The target is the PTS EIIA type-1 domain of a raffinose carrier protein from Pediococcus pentosaceus: DPTFAAGTLGDGFAIKPSDGRILAPFDATVRQVFTTRHAVGLVGDNGIVLLIHIGLGTVKLRGTGFISYVEEGQHVQQGDELLEFWDPTIKQAGLDDTVIMTVTN

The starting design was a 69-residue minibinder: RKTVEELIFILEIFVFRISVENGEGSEDAKEIQKFLEENADNKDEIIKKFKELLKKYPGLSFFKKYFFN

The predicted pose of the binder on its target:
């Protein structure tokens, strides 16, 4: 359960974004864009070190249905689009499509 | 009891923390991402990999209780 996993690892929450767009929640530097683009890690100007992860097991999709608008080292402002995903691809694979935001520090 | 997908997620957080601690472009972070792509259905290999990483990164032992419980 992605909600349970997020709570187990510290401060985190899970949401179901309706339009498949992942936006920067605050001004940040992009620390990591996972190779398959299903997750992005941010170091916030506010000091929060945040992983945004689309679904569970979505690395299995090998990037299918995921787009990154950012690259590692890039600074973003709150509201900037980071990733986009096509939710039907996740659902058709039988995977959980919950977006998990985990504060890792 | 964790699913393989949940164990993958924990390991992905581990990957992100390695990249934070060791800088962008960490060879280990890239290797682990490739491992996950190749082994996403193999729970035993994922558990084995996590044990290896705990030895190399003892400062991340916090994840031990979430992975093995």
């Amino acid at each position: 359960d992605p909600t349970f996993a997020a709570g187990t690892l510290g401060d985190g929450f899970a949401i179901k974004p309706s339009d498949g767009r992942i936006l920067a929640p605050f001004d940040a530097t992009v620390r990591q864009v996972f190779t398959t683009r299903h997750a992005v890690g941010l170091v916030g100007d506010n000091g929060i070190v945040l992983l945004i992860h689309i679904g569970l097991g979505t690395v299995k999709l090998r990037g299918t249905g995921f787009i990154s608008y950012v690259e590692e080292g890039q600074h973003v402002q709150q509201g900037d689009e980071l990733l986009e995903f096509w939710d039907p691809t996740i659902k058709q694979a039988g995977l959980d499509d919950t977006v998990i935001m985990t504060v890792t520090n | 009891r964790k699913t393989v997908e949940e164990l993958i997620f924990i390991l992905e957080i581990f990957v992100f923390r390695i990249s934070v601690e060791n800088g962008e472009g960490s060879e280990d972070a890239k290797e682990i991402q490739k491992f996950l792509e190749e082994n996403a259905d193999n729970k035993d290999e994922i558990i084995k990999k996590f044990k290896e990483l705990l030895k190399k990164y003892p400062g991340l032992s916090f994840f031990k209780k979430y992975f093995f419980n």

All structures and binding outcomes here were computed rather than measured.

The binder's first helix lay across the site, setting Phe9 against target Leu56 and Ile100, and Phe16 against target Val49 and Leu51. Between them, Glu12 hydrogen-bonded to target His38 and His53. The second helix reached target Thr35 and Arg62, while the fourth covered target Thr8 and Leu9. Residues belong to the binder unless marked as the target's.

The first variant, with histidine in place of Glu6, tryptophan in place of Ile8 and tyrosine in place of Phe9, was predicted to associate far less readily than the starting design. It could not be placed reliably on the target. Crowding around Phe9's largely hydrophobic seat is one possible cause.

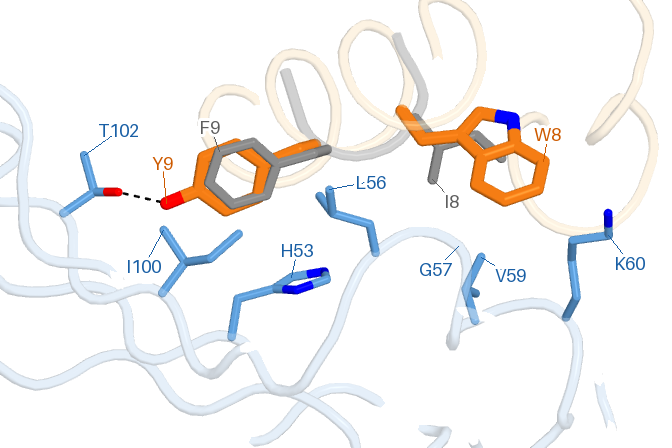
Tyrosine in place of Phe9 and tryptophan in place of Ile8 near target His53, Leu56 and Val59, with old side chains gray, new ones orange and target residues blue. Here and below, any dashes link polar atoms that lie close in one sampled model; the text follows the consensus of the predictions, so the two can differ.

With lysine in place of Glu38, tryptophan in place of Phe63 and valine in place of Tyr66, predicted binding stayed about level. Both new hydrophobic residues still met target Leu9, which may have made the lost hydrogen bond from Tyr66 to target Thr8 affordable. The starting design was retained.

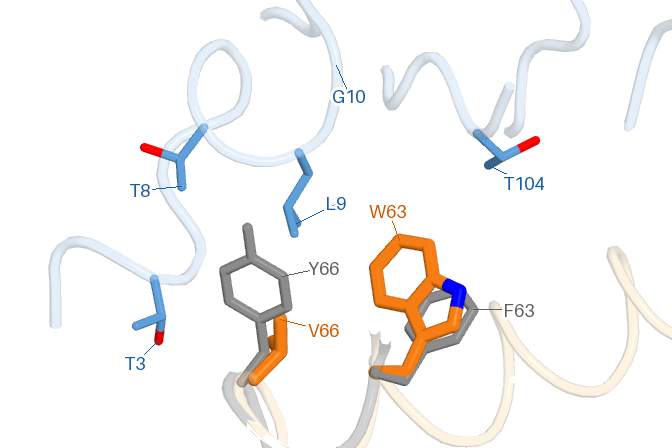
Valine in place of Tyr66 and tryptophan in place of Phe63, beside target Thr8 and Leu9.

As a result of lysine in place of Arg17, valine in place of Ser19 and alanine in place of Glu37, modelled affinity rose. Val19 kept a backbone hydrogen bond to target Arg31 and added packing against target Gln32. Lys17 bonded to the backbone of target Thr104, while Ala37 let go of target Thr36. The added packing may have helped, though no mutation was isolated. This became the working design.

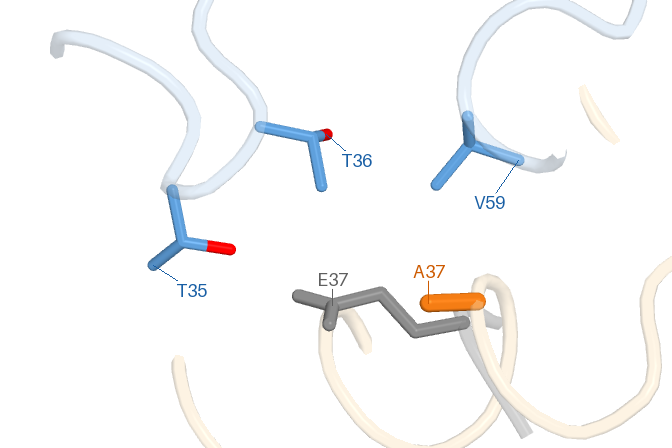
Alanine in place of Glu37, near target Thr35, Thr36 and Val59.

Consider aspartate in place of Glu12, lysine in place of Glu31 and serine in place of Ala40. Together they hardly changed predicted binding and were not kept. The shorter acid still reached target His38 and His53, serine rested on target Lys60 as alanine had, and position 31 made no lasting contact.

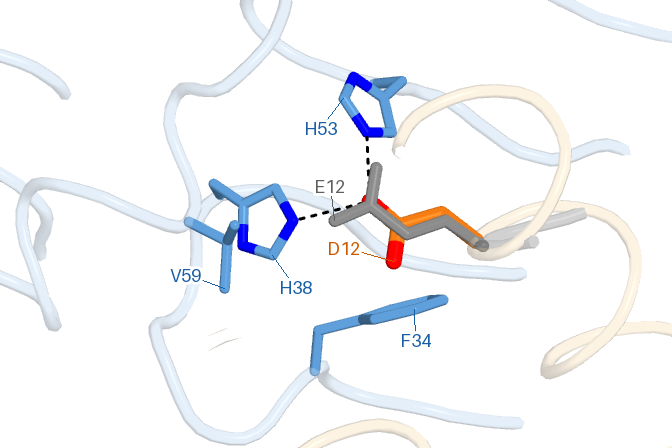
Aspartate in place of Glu12, facing target Phe34, His38 and His53.

Here's what aspartate in place of both Glu12 and Asn42, with serine in place of Ala40, did: computed affinity stayed about the same. The histidine bonds survived and position 42 remained off the interface. Asp41 lost its salt bridge to target Lys60 at no evident net cost. The working design stood.

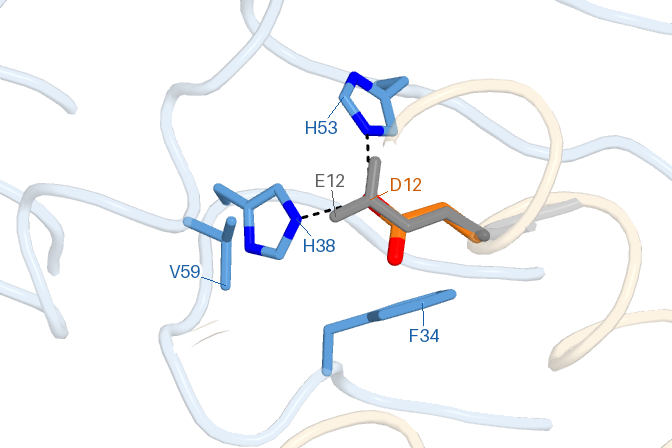
Target Phe34, His38 and His53 around aspartate in place of Glu12.

A variant with aspartate in place of Glu12, serine in place of Ala29 and lysine in place of Tyr66 was predicted to bind far less readily. Lys66 paired with target Asp11, abandoning the tyrosine's seat on target Thr8 and Leu9, while Ser29 only grazed target Gln32. Since Asp12 had been tolerated, the new salt bridge may have been a poor exchange for hydrophobic cover.

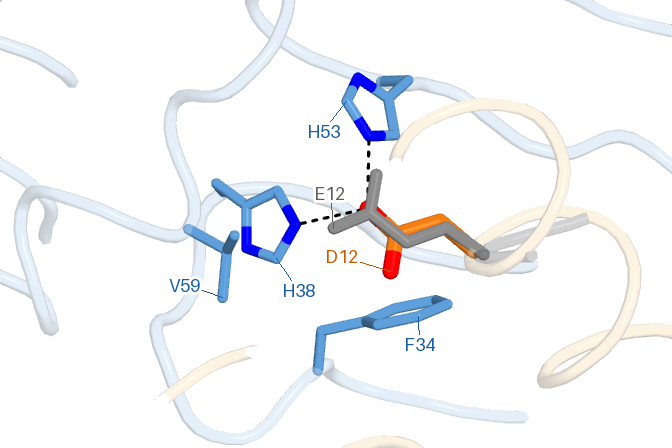
Aspartate in place of Glu12, with target His38, His53 and Val59.

With phenylalanine in place of Leu11, arginine in place of Lys17, aspartate in place of Glu21 and glutamate in place of Ala37, expected binding held roughly steady. Glu37 formed a salt bridge with target Arg62 and Arg17 leaned on target Thr104, but Val15 left target Phe34, perhaps offsetting those gains. Positions 11 and 21 made no stable contact. Nothing was carried forward.

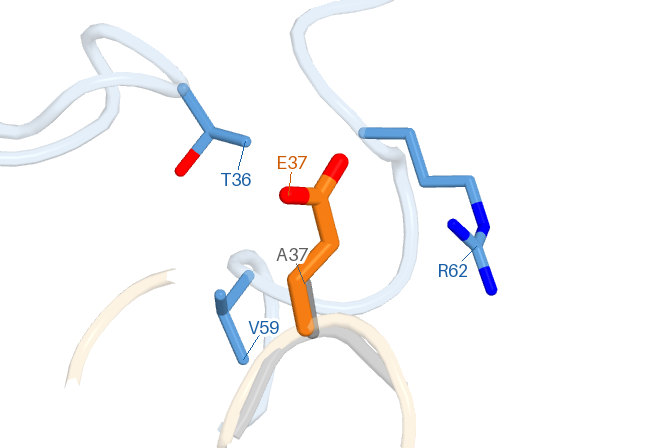
Glutamate in place of Ala37, near target Thr36 and Arg62.

After the introduction of lysine in place of Glu6, valine in place of Phe9 and tryptophan in place of Glu12, much of the predicted affinity was lost. No dependable bound arrangement emerged. Plausibly, valine underfilled the aromatic ring's space and tryptophan could not replace an acid that accepted hydrogen bonds from the target histidines.

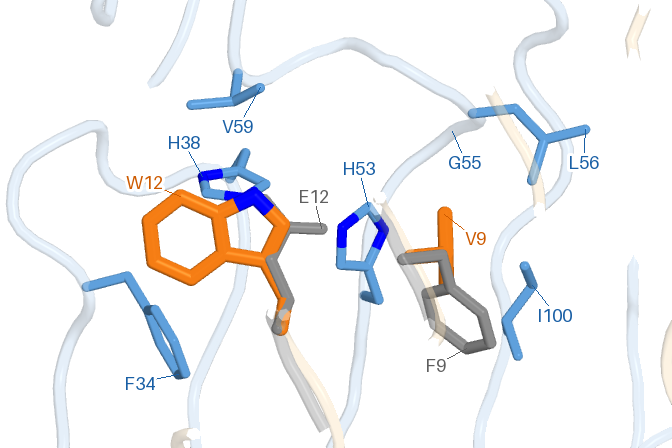
Tryptophan in place of Glu12 and valine in place of Phe9, near target His38, His53 and Leu56.

Take aspartate in place of both Glu12 and Glu38, with lysine in place of Tyr66. The combination hurt modelled binding. Asp38 gained a salt bridge to target Arg62, and this time Lys66 stayed on target Thr8 and Leu9. A flexible, charged side chain may cover that patch poorly even when it reaches it.

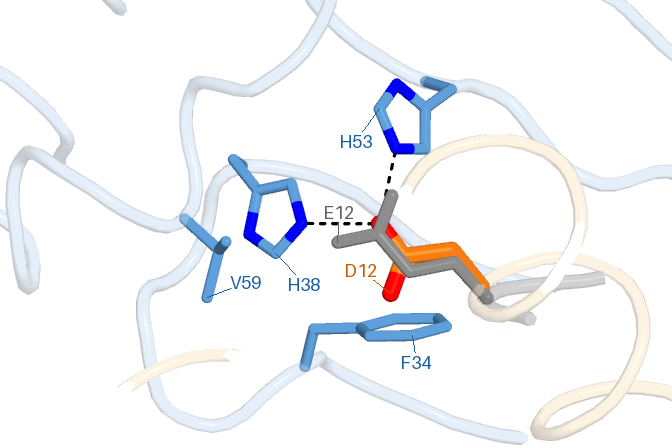
Aspartate in place of Glu12, beside target Phe34, His38 and His53.

Here's what came of tyrosine in place of Glu6, threonine in place of Glu12, methionine in place of Ile13 and serine in place of Val15: predicted affinity fell sharply. Thr12 made neither histidine hydrogen bond, Ser15 left target Phe34 for Gln32, and Tyr6 lost the bond to target Asp1. Met13 reached more of the target, but apparently could not compensate.

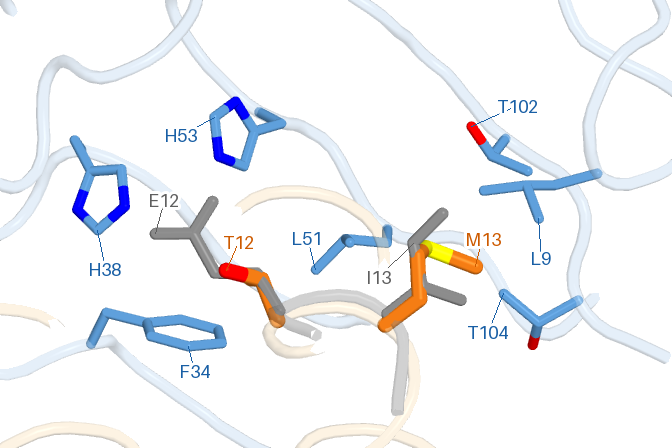
Threonine in place of Glu12 and methionine in place of Ile13, near target His38, Leu51 and His53.

A variant carrying aspartate in place of both Glu12 and Glu38, with threonine in place of Glu21, was expected to associate slightly more readily. Asp12 held the target histidines, Asp38 paired with target Arg62 where glutamate had only brushed it, and Thr21 had no regular partner. The earlier variant with both aspartates therefore probably suffered from Lys66. All three mutations entered the working design.

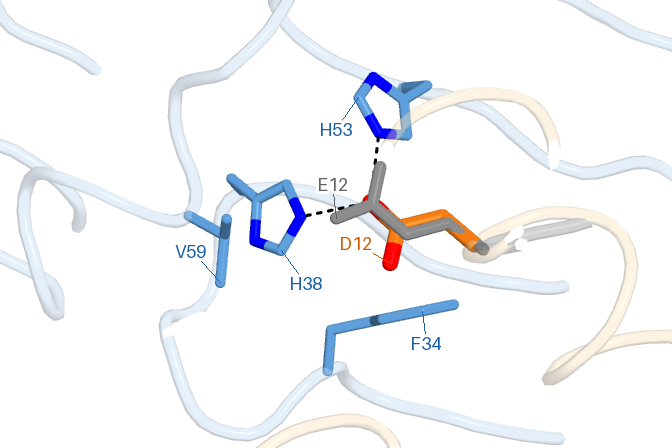
Aspartate in place of Glu12, among target Phe34, His38, His53 and Val59.

With lysine in place of both Glu45 and Tyr66, and valine in place of Leu54, computed binding went down steeply. Positions 45 and 54, on the third helix, lay off the interface. Lys66 again swapped target Thr8 and Leu9 for Asp11, making it the likeliest cause.

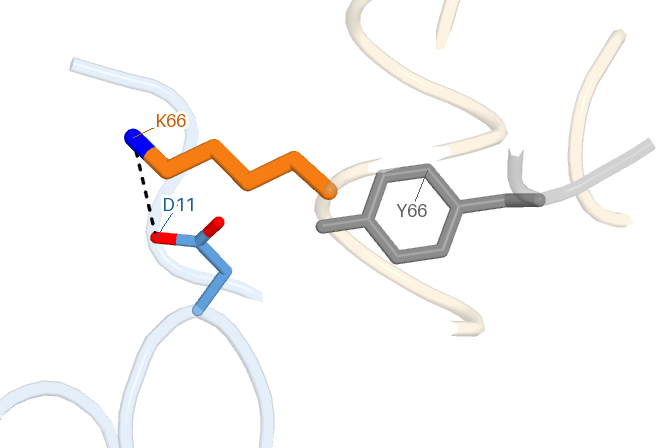
Lysine in place of Tyr66 beside target Asp11, with the old binder overlaid on the new pose.

As a result of proline in place of both Arg1 and Gly23, serine in place of Ala40 and aspartate in place of Asn42, little predicted affinity was gained or lost. All four sat in loops, and only Ser40 held a contact, the same one alanine had made with target Lys60. None was kept.

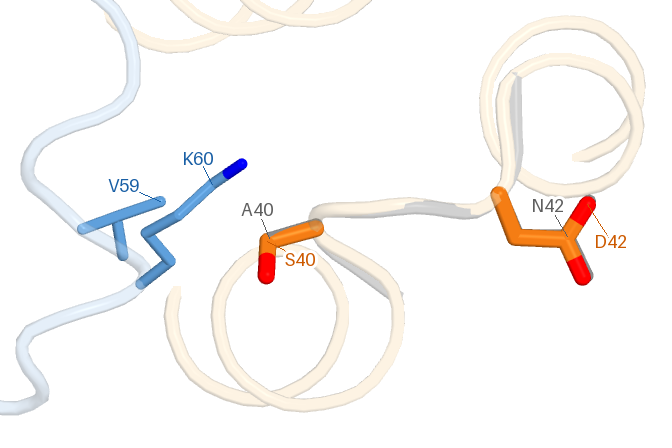
Serine in place of Ala40 and aspartate in place of Asn42, near target Val59 and Lys60.

Next came glutamate in place of Asp12, methionine in place of Lys17 and leucine in place of Phe63. They left modelled binding much the same and were set aside. Glu12 kept both histidine bonds and Leu63 still covered target Leu9. Met17 gave up the hydrogen bond to target Thr104, which suggests that bond was dispensable.

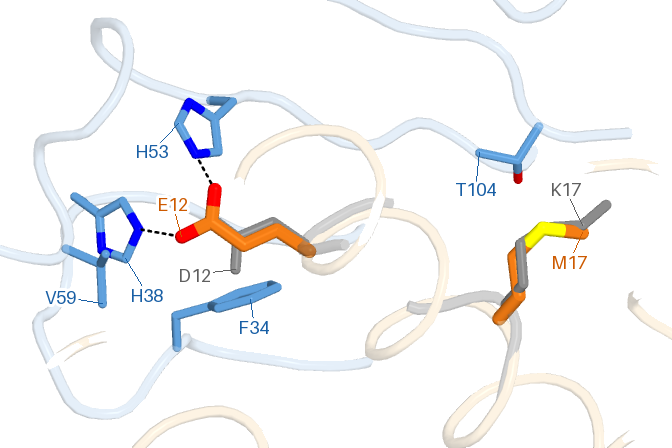
Glutamate in place of Asp12 and methionine in place of Lys17, with target His38, His53 and Thr104.

Here's what methionine in place of Arg1, alanine in place of Val15 and isoleucine in place of Tyr66 did: they lowered predicted affinity. Ile66 remained on target Thr8 and Leu9, and Met1 had no partner, but Ala15 no longer reached target Phe34. With valine tolerated earlier at position 66, the loss at position 15 is a reasonable suspect.

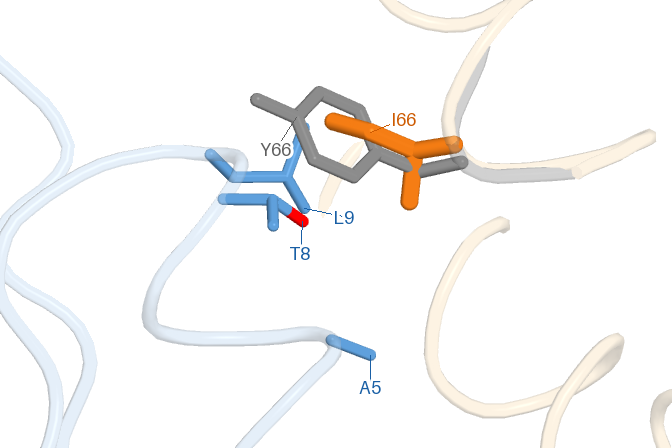
Isoleucine in place of Tyr66, near target Ala5, Thr8 and Leu9.

The variant with threonine in place of Lys17, glutamate in place of Gly23 and glycine in place of Tyr66 was predicted to associate less readily. Thr17 lost the bond to target Thr104, and Glu23 found no partner. Having no side chain, Gly66 left target Leu9, as did Phe63, and uncovering that leucine probably contributed.

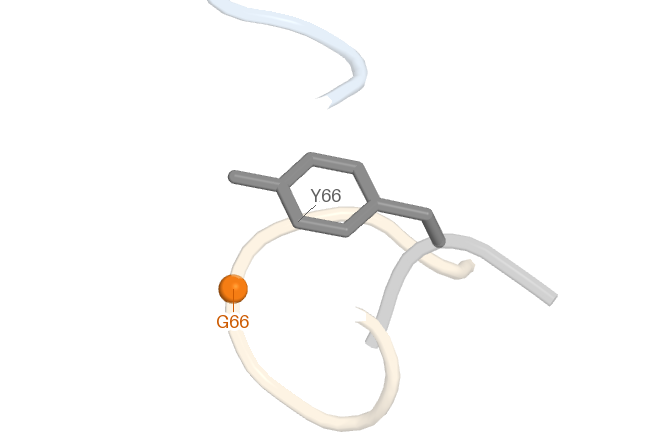
Glycine in place of Tyr66, with the old binder overlaid on the new pose and no target residue near enough to draw.

With proline in place of Gly23, leucine in place of Gly25, lysine in place of Ser26 and valine in place of Leu54, computed binding went up slightly. Lys26, at the start of the second helix, formed a salt bridge with target Glu72 where serine had made no lasting contact. The other three stayed off the target, though replacing two glycines may have stiffened the loop. All four joined the working design.

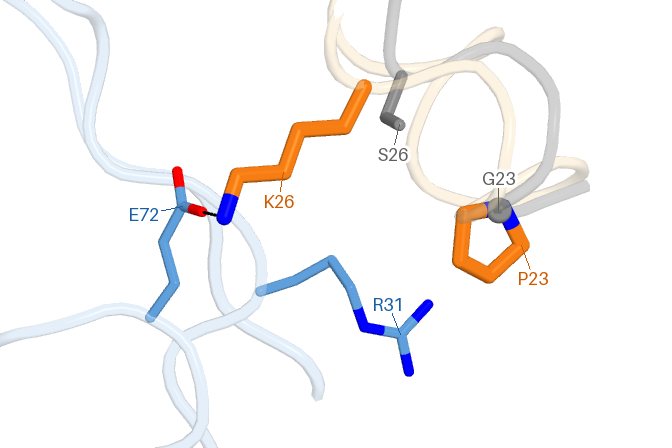
Lysine in place of Ser26 and proline in place of Gly23, near target Glu72 and Arg31.

As a result of tyrosine in place of Phe9, valine in place of Ile13, asparagine in place of Phe16 and isoleucine in place of Ala37, a great deal of modelled affinity was lost. Phe16 had spread across the target's strands; asparagine bonded to target Gln32 and Thr104 but kept only the packing on Leu51. Val13 preserved its contacts, and Tyr9 and Ile37 added some, so the missing ring seems the likeliest cause, although Asp38 also lost its salt bridge.

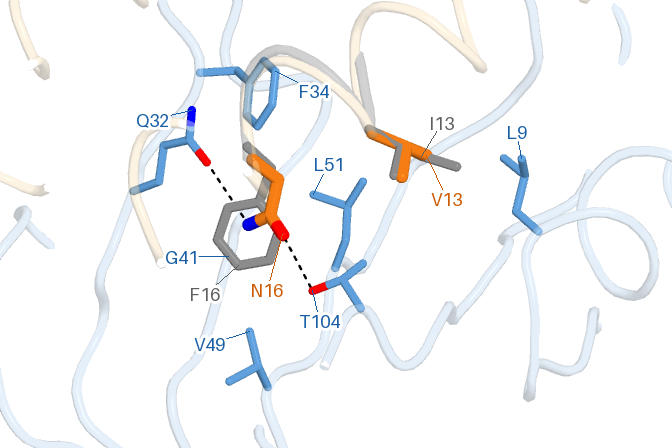
Asparagine in place of Phe16 and valine in place of Ile13, near target Gln32, Val49 and Leu51.

Consider arginine in place of Lys17, phenylalanine in place of Val20 and glutamate in place of Asp38. They hurt predicted binding badly. Glu38 lost the salt bridge to target Arg62, and Arg17 the bond to target Thr104. Phe20 added packing on target Arg31 and Val43, but Ile13 came off Leu51. Since Arg17 and Glu38 had been tolerated before, the bulky ring may have shifted the helix, though the contacts don't fully explain so large a drop.

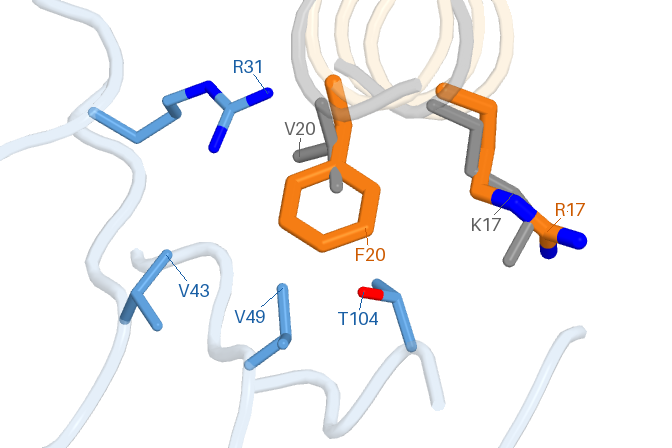
Phenylalanine in place of Val20 and arginine in place of Lys17, near target Arg31, Val43, Val49 and Thr104.

The best design overall was the working design that acquired Lys26: RKTVEELIFILDIFVFKIVVTNPELKEDAKEIQKFLADNADNKDEIIKKFKELVKKYPGLSFFKKYFFN

It differed from the start by Asp12, Lys17, Val19, Thr21, Pro23, Leu25, Lys26, Ala37, Asp38 and Val54. Its predicted binding was far better, and its interface was modelled with confidence.

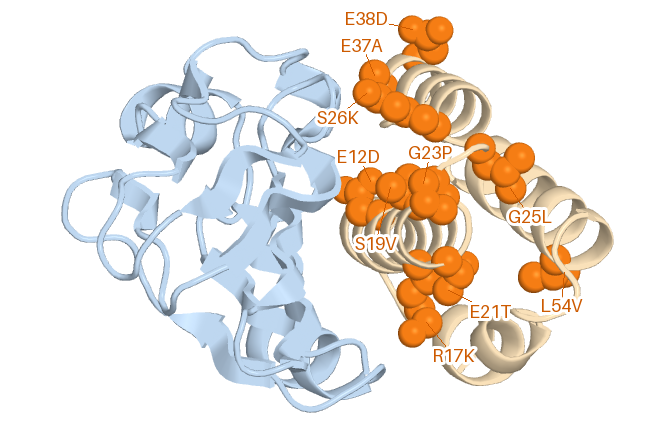
The whole final complex, with the target pale blue, the binder pale orange and side chains that differ from the start as orange spheres.

Because mutations always came in groups, the lessons for single positions are inferences. The predictions favor a first helix with phenylalanine at positions 9 and 16 and an acid at position 12, where either aspartate or glutamate can bond to target His38 and His53. Around these they favor modest hydrophobic residues: Ile13, Val15 on target Phe34, Val19 and Val20. Positions 63 and 66 should give target Leu9 hydrophobic cover, with some freedom of shape. At the edges, Asp38 facing target Arg62 and Lys26 facing target Glu72 each accompanied a slight predicted gain.

The predictions argue against lysine or glycine at position 66, losing the acid at 12, shrinking the side chain at 9, 15 or 16, and adding bulk at 20. New salt bridges looked useful only while the hydrophobic contacts and histidine bonds stayed in place.